# Tuning a minibinder against a reactive intermediate/imine deaminase

The target was a reactive intermediate/imine deaminase, from a family of enzymes that hydrolyse reactive enamines and imines, and the binder was a 78-residue miniprotein.

Target sequence: MVEQVSTDDAPNFEALPFSQGTVHGDTVYTSGQVGIDPGTGEVVEGGIRAETRQTLENVAAVLEAAGSSMDSALEATVFLTDMDGFDAFNDVYAEFVDEPCPARTAVEVSALAGDLAVEIGMVAAVED

Starting binder sequence: GYNYKGLPIEERIEAQSEAVVEGAKKRFKAQGYSVAEVKERVYNQAKIEAIFNYPKGSERKDAERFLEVVKEKIAKIN

The site was built from three target loops, one running from D8 to P17, another from V34 to V43, and a third around A113 and G114. Binder helix 2 supplied most of the contacts. Its I48, I51 and F52 gathered around target I36, while E49 hydrogen-bonded to the backbone of target E14 and A15. From binder helix 1, R27 formed salt bridges with target D8 and E14.

All structures and binding effects here were computed with a model, and none was measured. Each variant was made from, and compared with, the best design so far, called the reference.

## V20L/N44S/E49K

V20L/N44S/E49K was predicted to weaken binding greatly. Binder S44 kept the hydrogen bond to the backbone of target G39 and added one to T40, while L20 gave up a marginal contact. K49 still lay against target A15 and L16 but lacked the glutamate's backbone hydrogen bonds, and binder R27 and Q31 lost their polar links to target D8. Disruption along this loop may explain the drop, though no single substitution could be blamed.

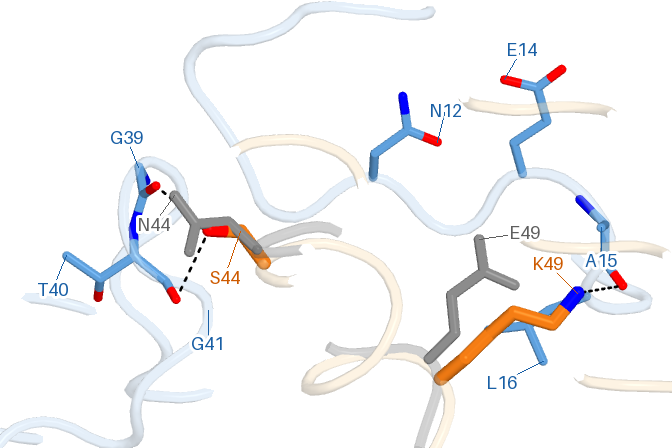
E49K and N44S near target E14, A15, L16, G39 and T40, with old side chains in gray, new ones in orange and target residues in blue. Here and below, any dashes link polar atoms that lie close in one sampled model; the text goes by what most predictions agree on, which may be fewer bonds.

## I48V/E49R/I51F

Computed binding went down sharply with I48V/E49R/I51F. The model could not place this binder reliably, so there were no new contacts to interpret. In the reference, binder I48 and I51 both rested against target I36, with E49 holding the neighbouring loop. Altering all three may have spoiled the fit of helix 2.

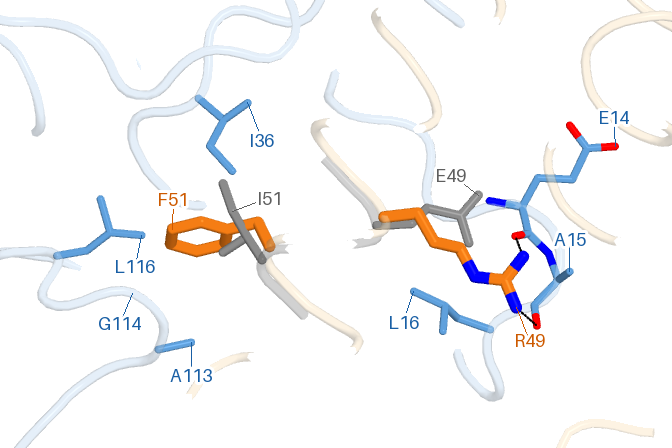
I51F and E49R with target E14, A15, L16, I36 and A113.

## P8S/A19V/D62N

P8S/A19V/D62N was predicted to improve binding, and it became the reference. Binder A19 had only grazed target E14 and A15, whereas the larger valine settled against both, although binder E49 lost its packing against A15. Binder positions 8 and 62 made no persistent target contact before or after. Better filling of the space beside the loop was the simplest explanation, but the two other substitutions could have contributed through the binder's own fold.

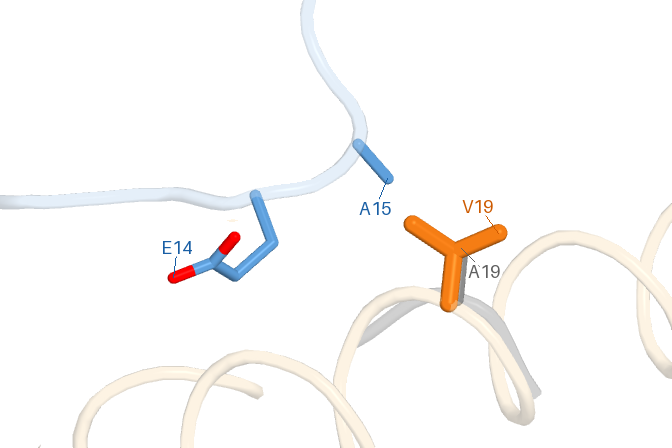
A19V beside target E14 and A15.

## Y4F/F28R/Q31H

With Y4F/F28R/Q31H, computed binding fell steeply. Binder R28 replaced the phenylalanine's packing against target D8 with a salt bridge, but H31 lost the glutamine's hydrogen bond to that same aspartate. F4, like the tyrosine, only brushed target A15. Binder E49 also lost its packing against target E14. An exposed salt bridge competes with water, and this one may have been a poor trade for the original arrangement.

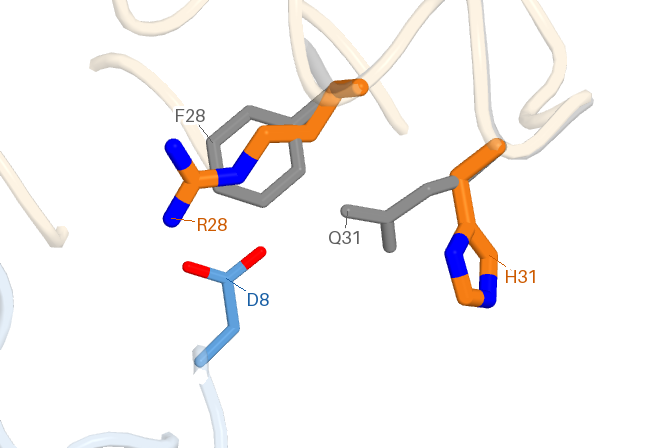
F28R and Q31H around target D8.

## A24I/I51A/N53Q

A24I/I51A/N53Q was predicted to impair binding severely. Binder I24 and Q53 made fuller contact with target E14 and L16, respectively, than their predecessors had. A51, however, hardly reached target I36 and A113, which the isoleucine had covered. Leaving that nonpolar surface underfilled was a plausible cost, though its share could not be separated from the other changes.

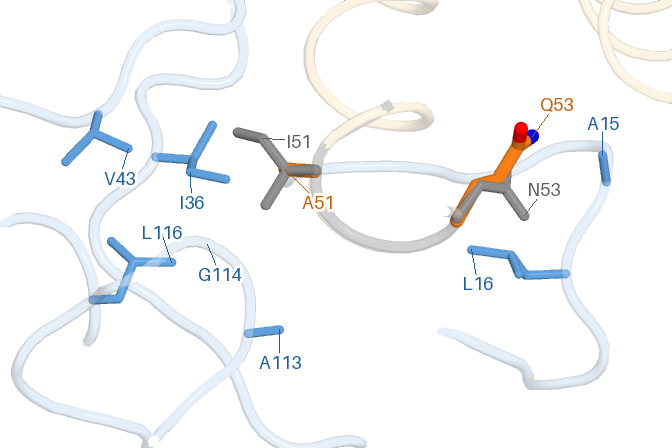
I51A and N53Q with target L16, I36, A113 and G114.

## N78Q

N78Q left computed binding essentially unchanged. This was the binder's last residue, and neither amide made lasting contact with the target. Binder E49 regained its packing against target A15 without a clear benefit, and the substitution was not kept.

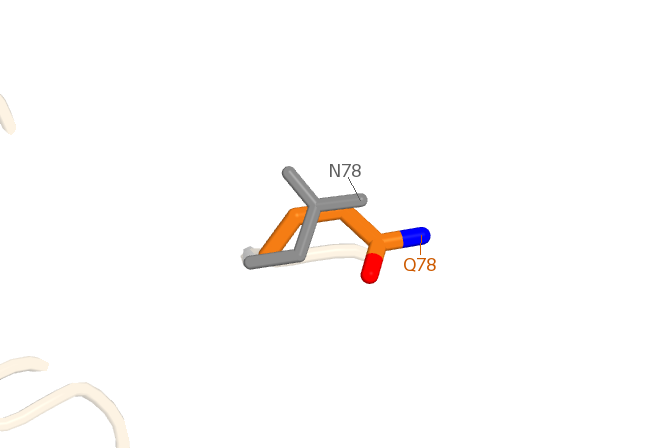
N78Q, with no target residue close enough to be drawn.

## N53L

N53L was predicted to strengthen binding. The binder's asparagine had sat just at the edge of target A15 and L16, and the leucine packed against both. Target F13 also changed partners, leaving binder Q45 for I48 and F52. Leucine favors helices and can cover nonpolar groups without burying an amide, which probably suited this spot. Here the gain belonged to a single substitution, and N53L joined P8S/A19V/D62N in the reference.

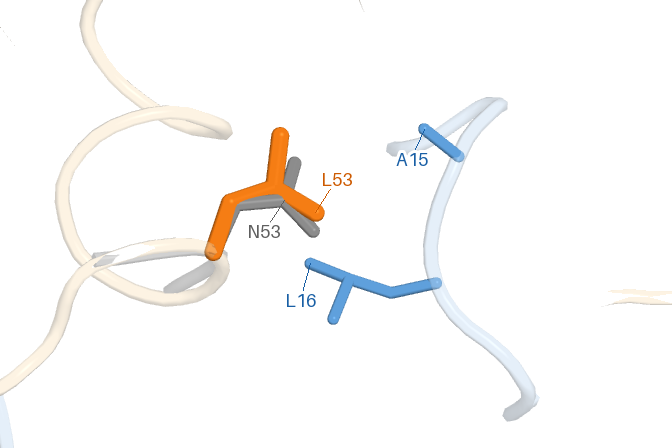
N53L beside target A15 and L16.

## Y4F

Computed binding held about level with Y4F alone. Either ring at binder position 4 made only glancing contact with target A15, so the hydroxyl appeared to contribute little. This suggested that the earlier loss with Y4F/F28R/Q31H came from the changes near target D8. The reference kept its tyrosine.

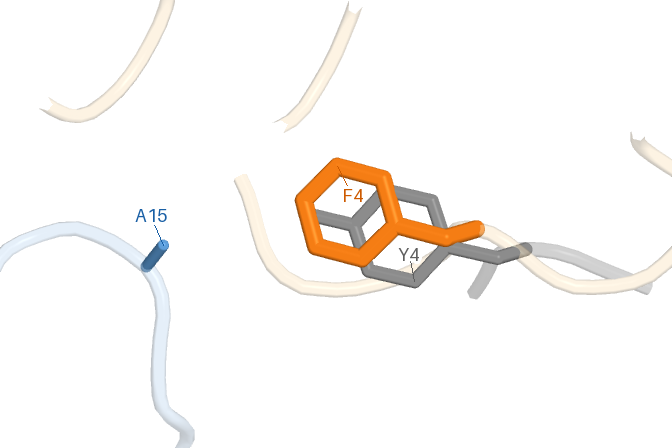
Y4F near target A15.

## Y4F/E49K/L53I

For Y4F/E49K/L53I, computed binding went down. Binder K49 hydrogen-bonded to the backbone of target N12 instead of E14 and A15. I53 retained target L16 but no longer covered A15, and F4 drifted out of contact. Elsewhere, binder V19, Q31 and Q45 lost their contacts with target E14, D8 and N12, respectively. Since Y4F had been neutral alone, the lysine, the isoleucine or both were the likelier cause.

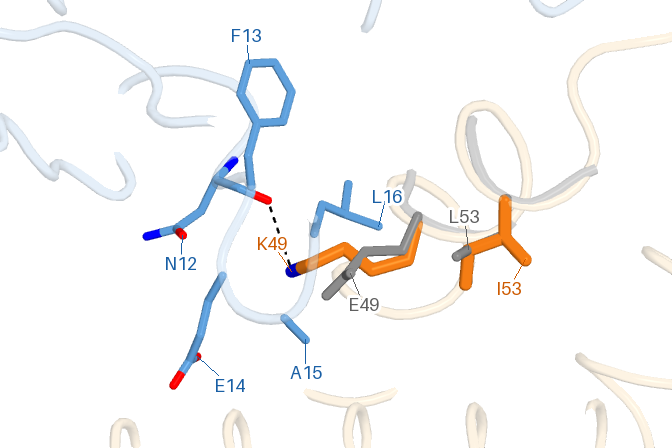
E49K and L53I along the target loop from N12 to L16.

## Y2K/G23R/E49R

Y2K/G23R/E49R was predicted to weaken binding by a wide margin. Binder R49 formed a salt bridge with target E14 and hydrogen bonds to the backbone of N12 and E14, and R23 also leaned against E14. But K2 lost all the packing that the tyrosine had made with target A15, L16 and P17, and binder F28 and Q31 let go of target D8. The added positive charge seemed unable to make up for these losses, even beside an acidic residue.

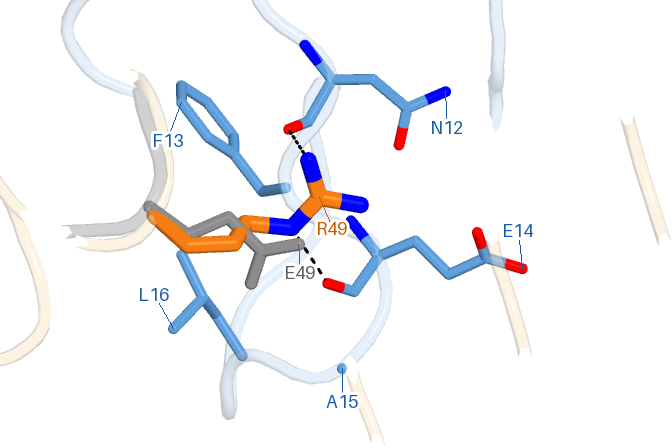
E49R with target N12, F13, E14, A15 and L16.

## V19T/I48K/E49I

A large fall in computed binding followed V19T/I48K/E49I. No trustworthy bound arrangement emerged, so any explanation rested on the old contacts. Binder I48 had nestled among target P11, F13, I36 and G41, a largely nonpolar setting where a lysine's charge would be hard to accommodate. The other substitutions made binder position 19 more polar and removed the hydrogen-bonding side chain at 49, and either may have added to the cost.

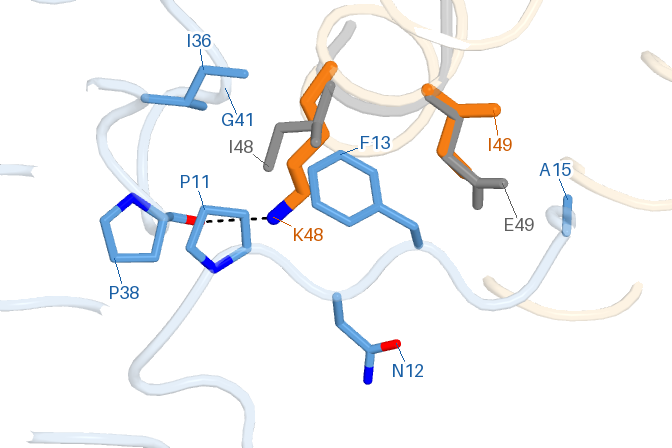
I48K and E49I with target P11, F13, A15, I36 and G41.

## R27A/E49D/L53F

R27A/E49D/L53F was predicted to impair binding. Binder A27 could not replace the arginine's salt bridges to target D8 and E14, and the shorter D49 lost the hydrogen bonds to the backbone of target E14 and A15. F53 still covered target A15 and L16, but binder V19 came away from the loop and F28 from target D8. The loosened hold of helix 1 offered a reasonable, if unproven, explanation.

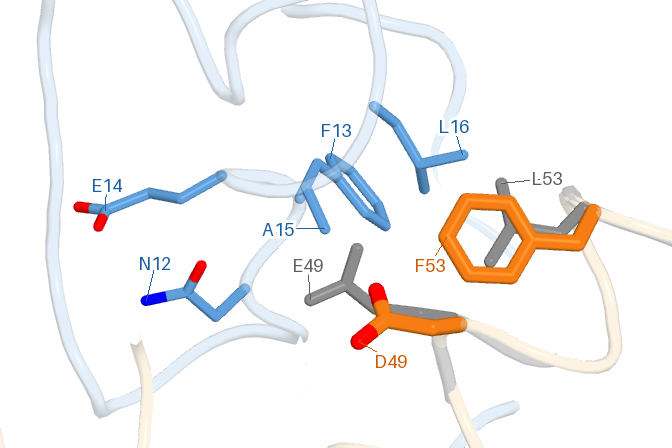
E49D and L53F beside target N12, E14, A15 and L16.

## I48V/E49G/I51V

I48V/E49G/I51V made little difference to computed binding and was not carried forward. Binder V48 kept target P11, F13 and I36 while losing G41, and V51 still met target I36 and A113. G49 surrendered the glutamate's hydrogen bonds and most of its packing.

New contacts may have compensated, as binder Q45 hydrogen-bonded to target D8 and L53 reached target F13. At least in this combination, E49 was dispensable, so its lost hydrogen bonds could not by themselves account for the earlier declines.

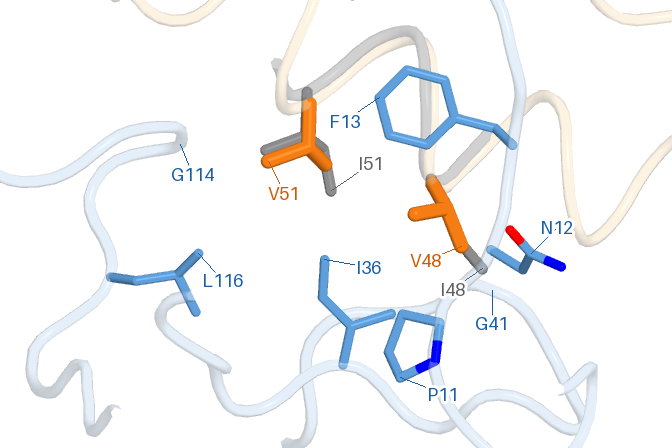
I48V and I51V with target P11, F13, I36 and G114.

## A24Y/I48L/L53V

Computed binding went down markedly for A24Y/I48L/L53V. Binder Y24 gained hydrogen bonds to the backbone of target N12 and F13, but L48 lost contact with F13 and V53 with target A15. Binder F28 and Q31 parted from target D8, and Q45 from target N12. The bulky tyrosine may have displaced its neighbours, or the reshaped helix 2 side chains may have fitted less well.

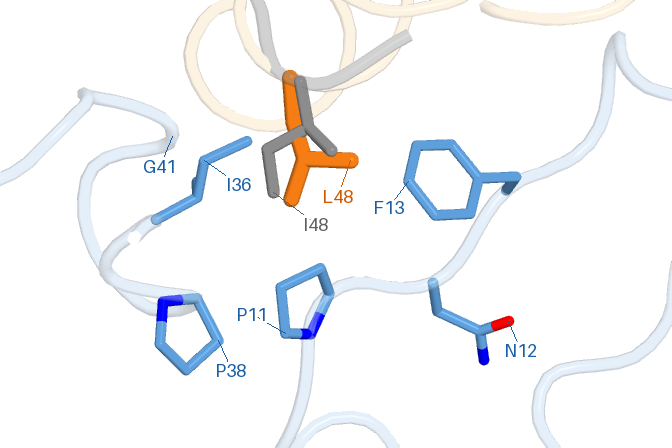
I48L among target P11, F13, I36 and G41.

## I48V

On its own, I48V had no appreciable effect on computed binding. The binder's valine met target P11, F13, I36 and G41 just as the isoleucine had, suggesting that either beta-branched side chain fitted. That pointed to E49R or I51F as the likelier source of trouble in I48V/E49R/I51F. The reference retained I48.

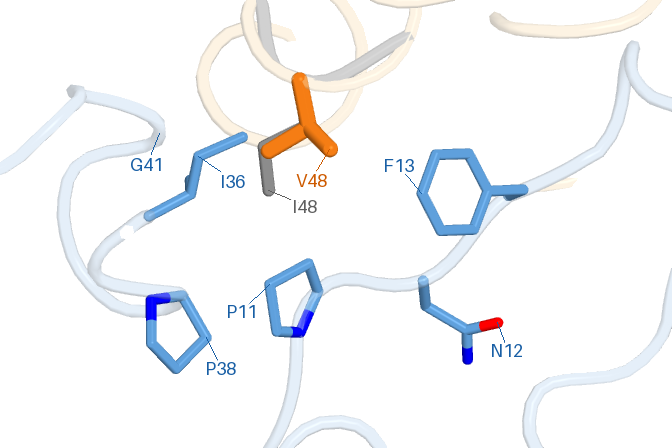
I48V among target P11, F13, I36 and G41.

## E49K

E49K alone was predicted to weaken binding, and it was dropped. The binder's lysine traded hydrogen bonds with the backbone of target E14 and A15 for one with N12. Binder F52 gained contact with target F18, while V19, Q31 and Q45 lost target E14, D8 and N12. The same shifts had appeared with Y4F/E49K/L53I, so the lysine was enough to produce them. Given that glycine had been tolerated in one combination, the long, positive side chain probably did harm by disturbing its neighbours.

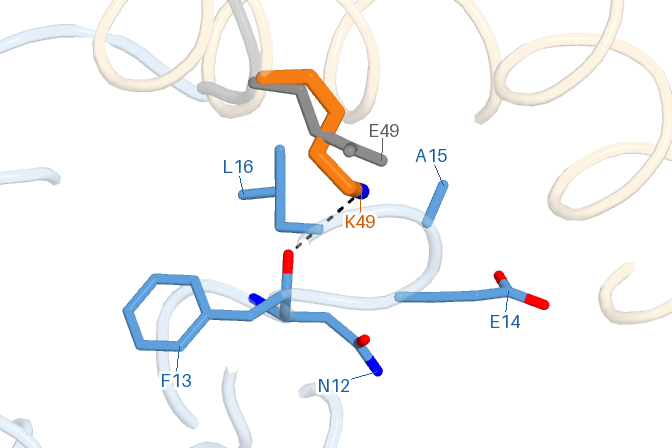
E49K along the target loop from N12 to L16.

## The final design

The best design overall carried P8S/A19V/N53L/D62N. It was predicted to bind much more strongly than the starting design, with a confidently modelled interface.

Final binder sequence: GYNYKGLSIEERIEAQSEVVVEGAKKRFKAQGYSVAEVKERVYNQAKIEAIFLYPKGSERKNAERFLEVVKEKIAKIN

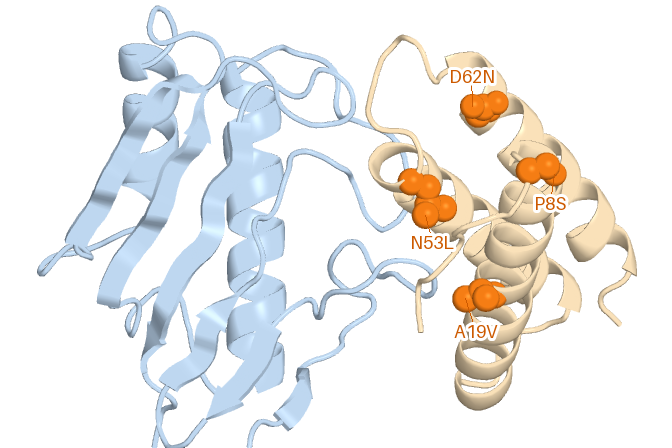
The whole final complex, with the target in pale blue, the binder in pale orange and the side chains that differ from the start as orange spheres.

## What this target wants from a binder

The predictions favored a nonpolar face on binder helix 2, with I48, I51 and F52 around target I36 and reaching toward F13 and A113. Valine was tolerated at 48 and, in combination, at 51. Leucine at binder position 53, covering target A15 and L16, was the best-supported gain, and valine at 19, against target E14 and A15, probably helped too. At binder position 49, glutamate was the safest choice, though not essential.

Around that core, the favored designs kept binder Y2 against target A15, L16 and P17, with R27, F28 and Q31 around target D8. Binder N44, K47 and P55 held the loops near target T40 and G114. These roles, like that of F52, were inferred from contacts or combined substitutions rather than isolated tests.

The clearest thing to avoid was lysine at binder position 49. Arginine there, lysine or leucine at 48, and alanine or phenylalanine at 51 were also suspect, but appeared only in combinations. Overall, the predictions favored snug nonpolar packing, while new salt bridges did not rescue variants that had given up existing contacts.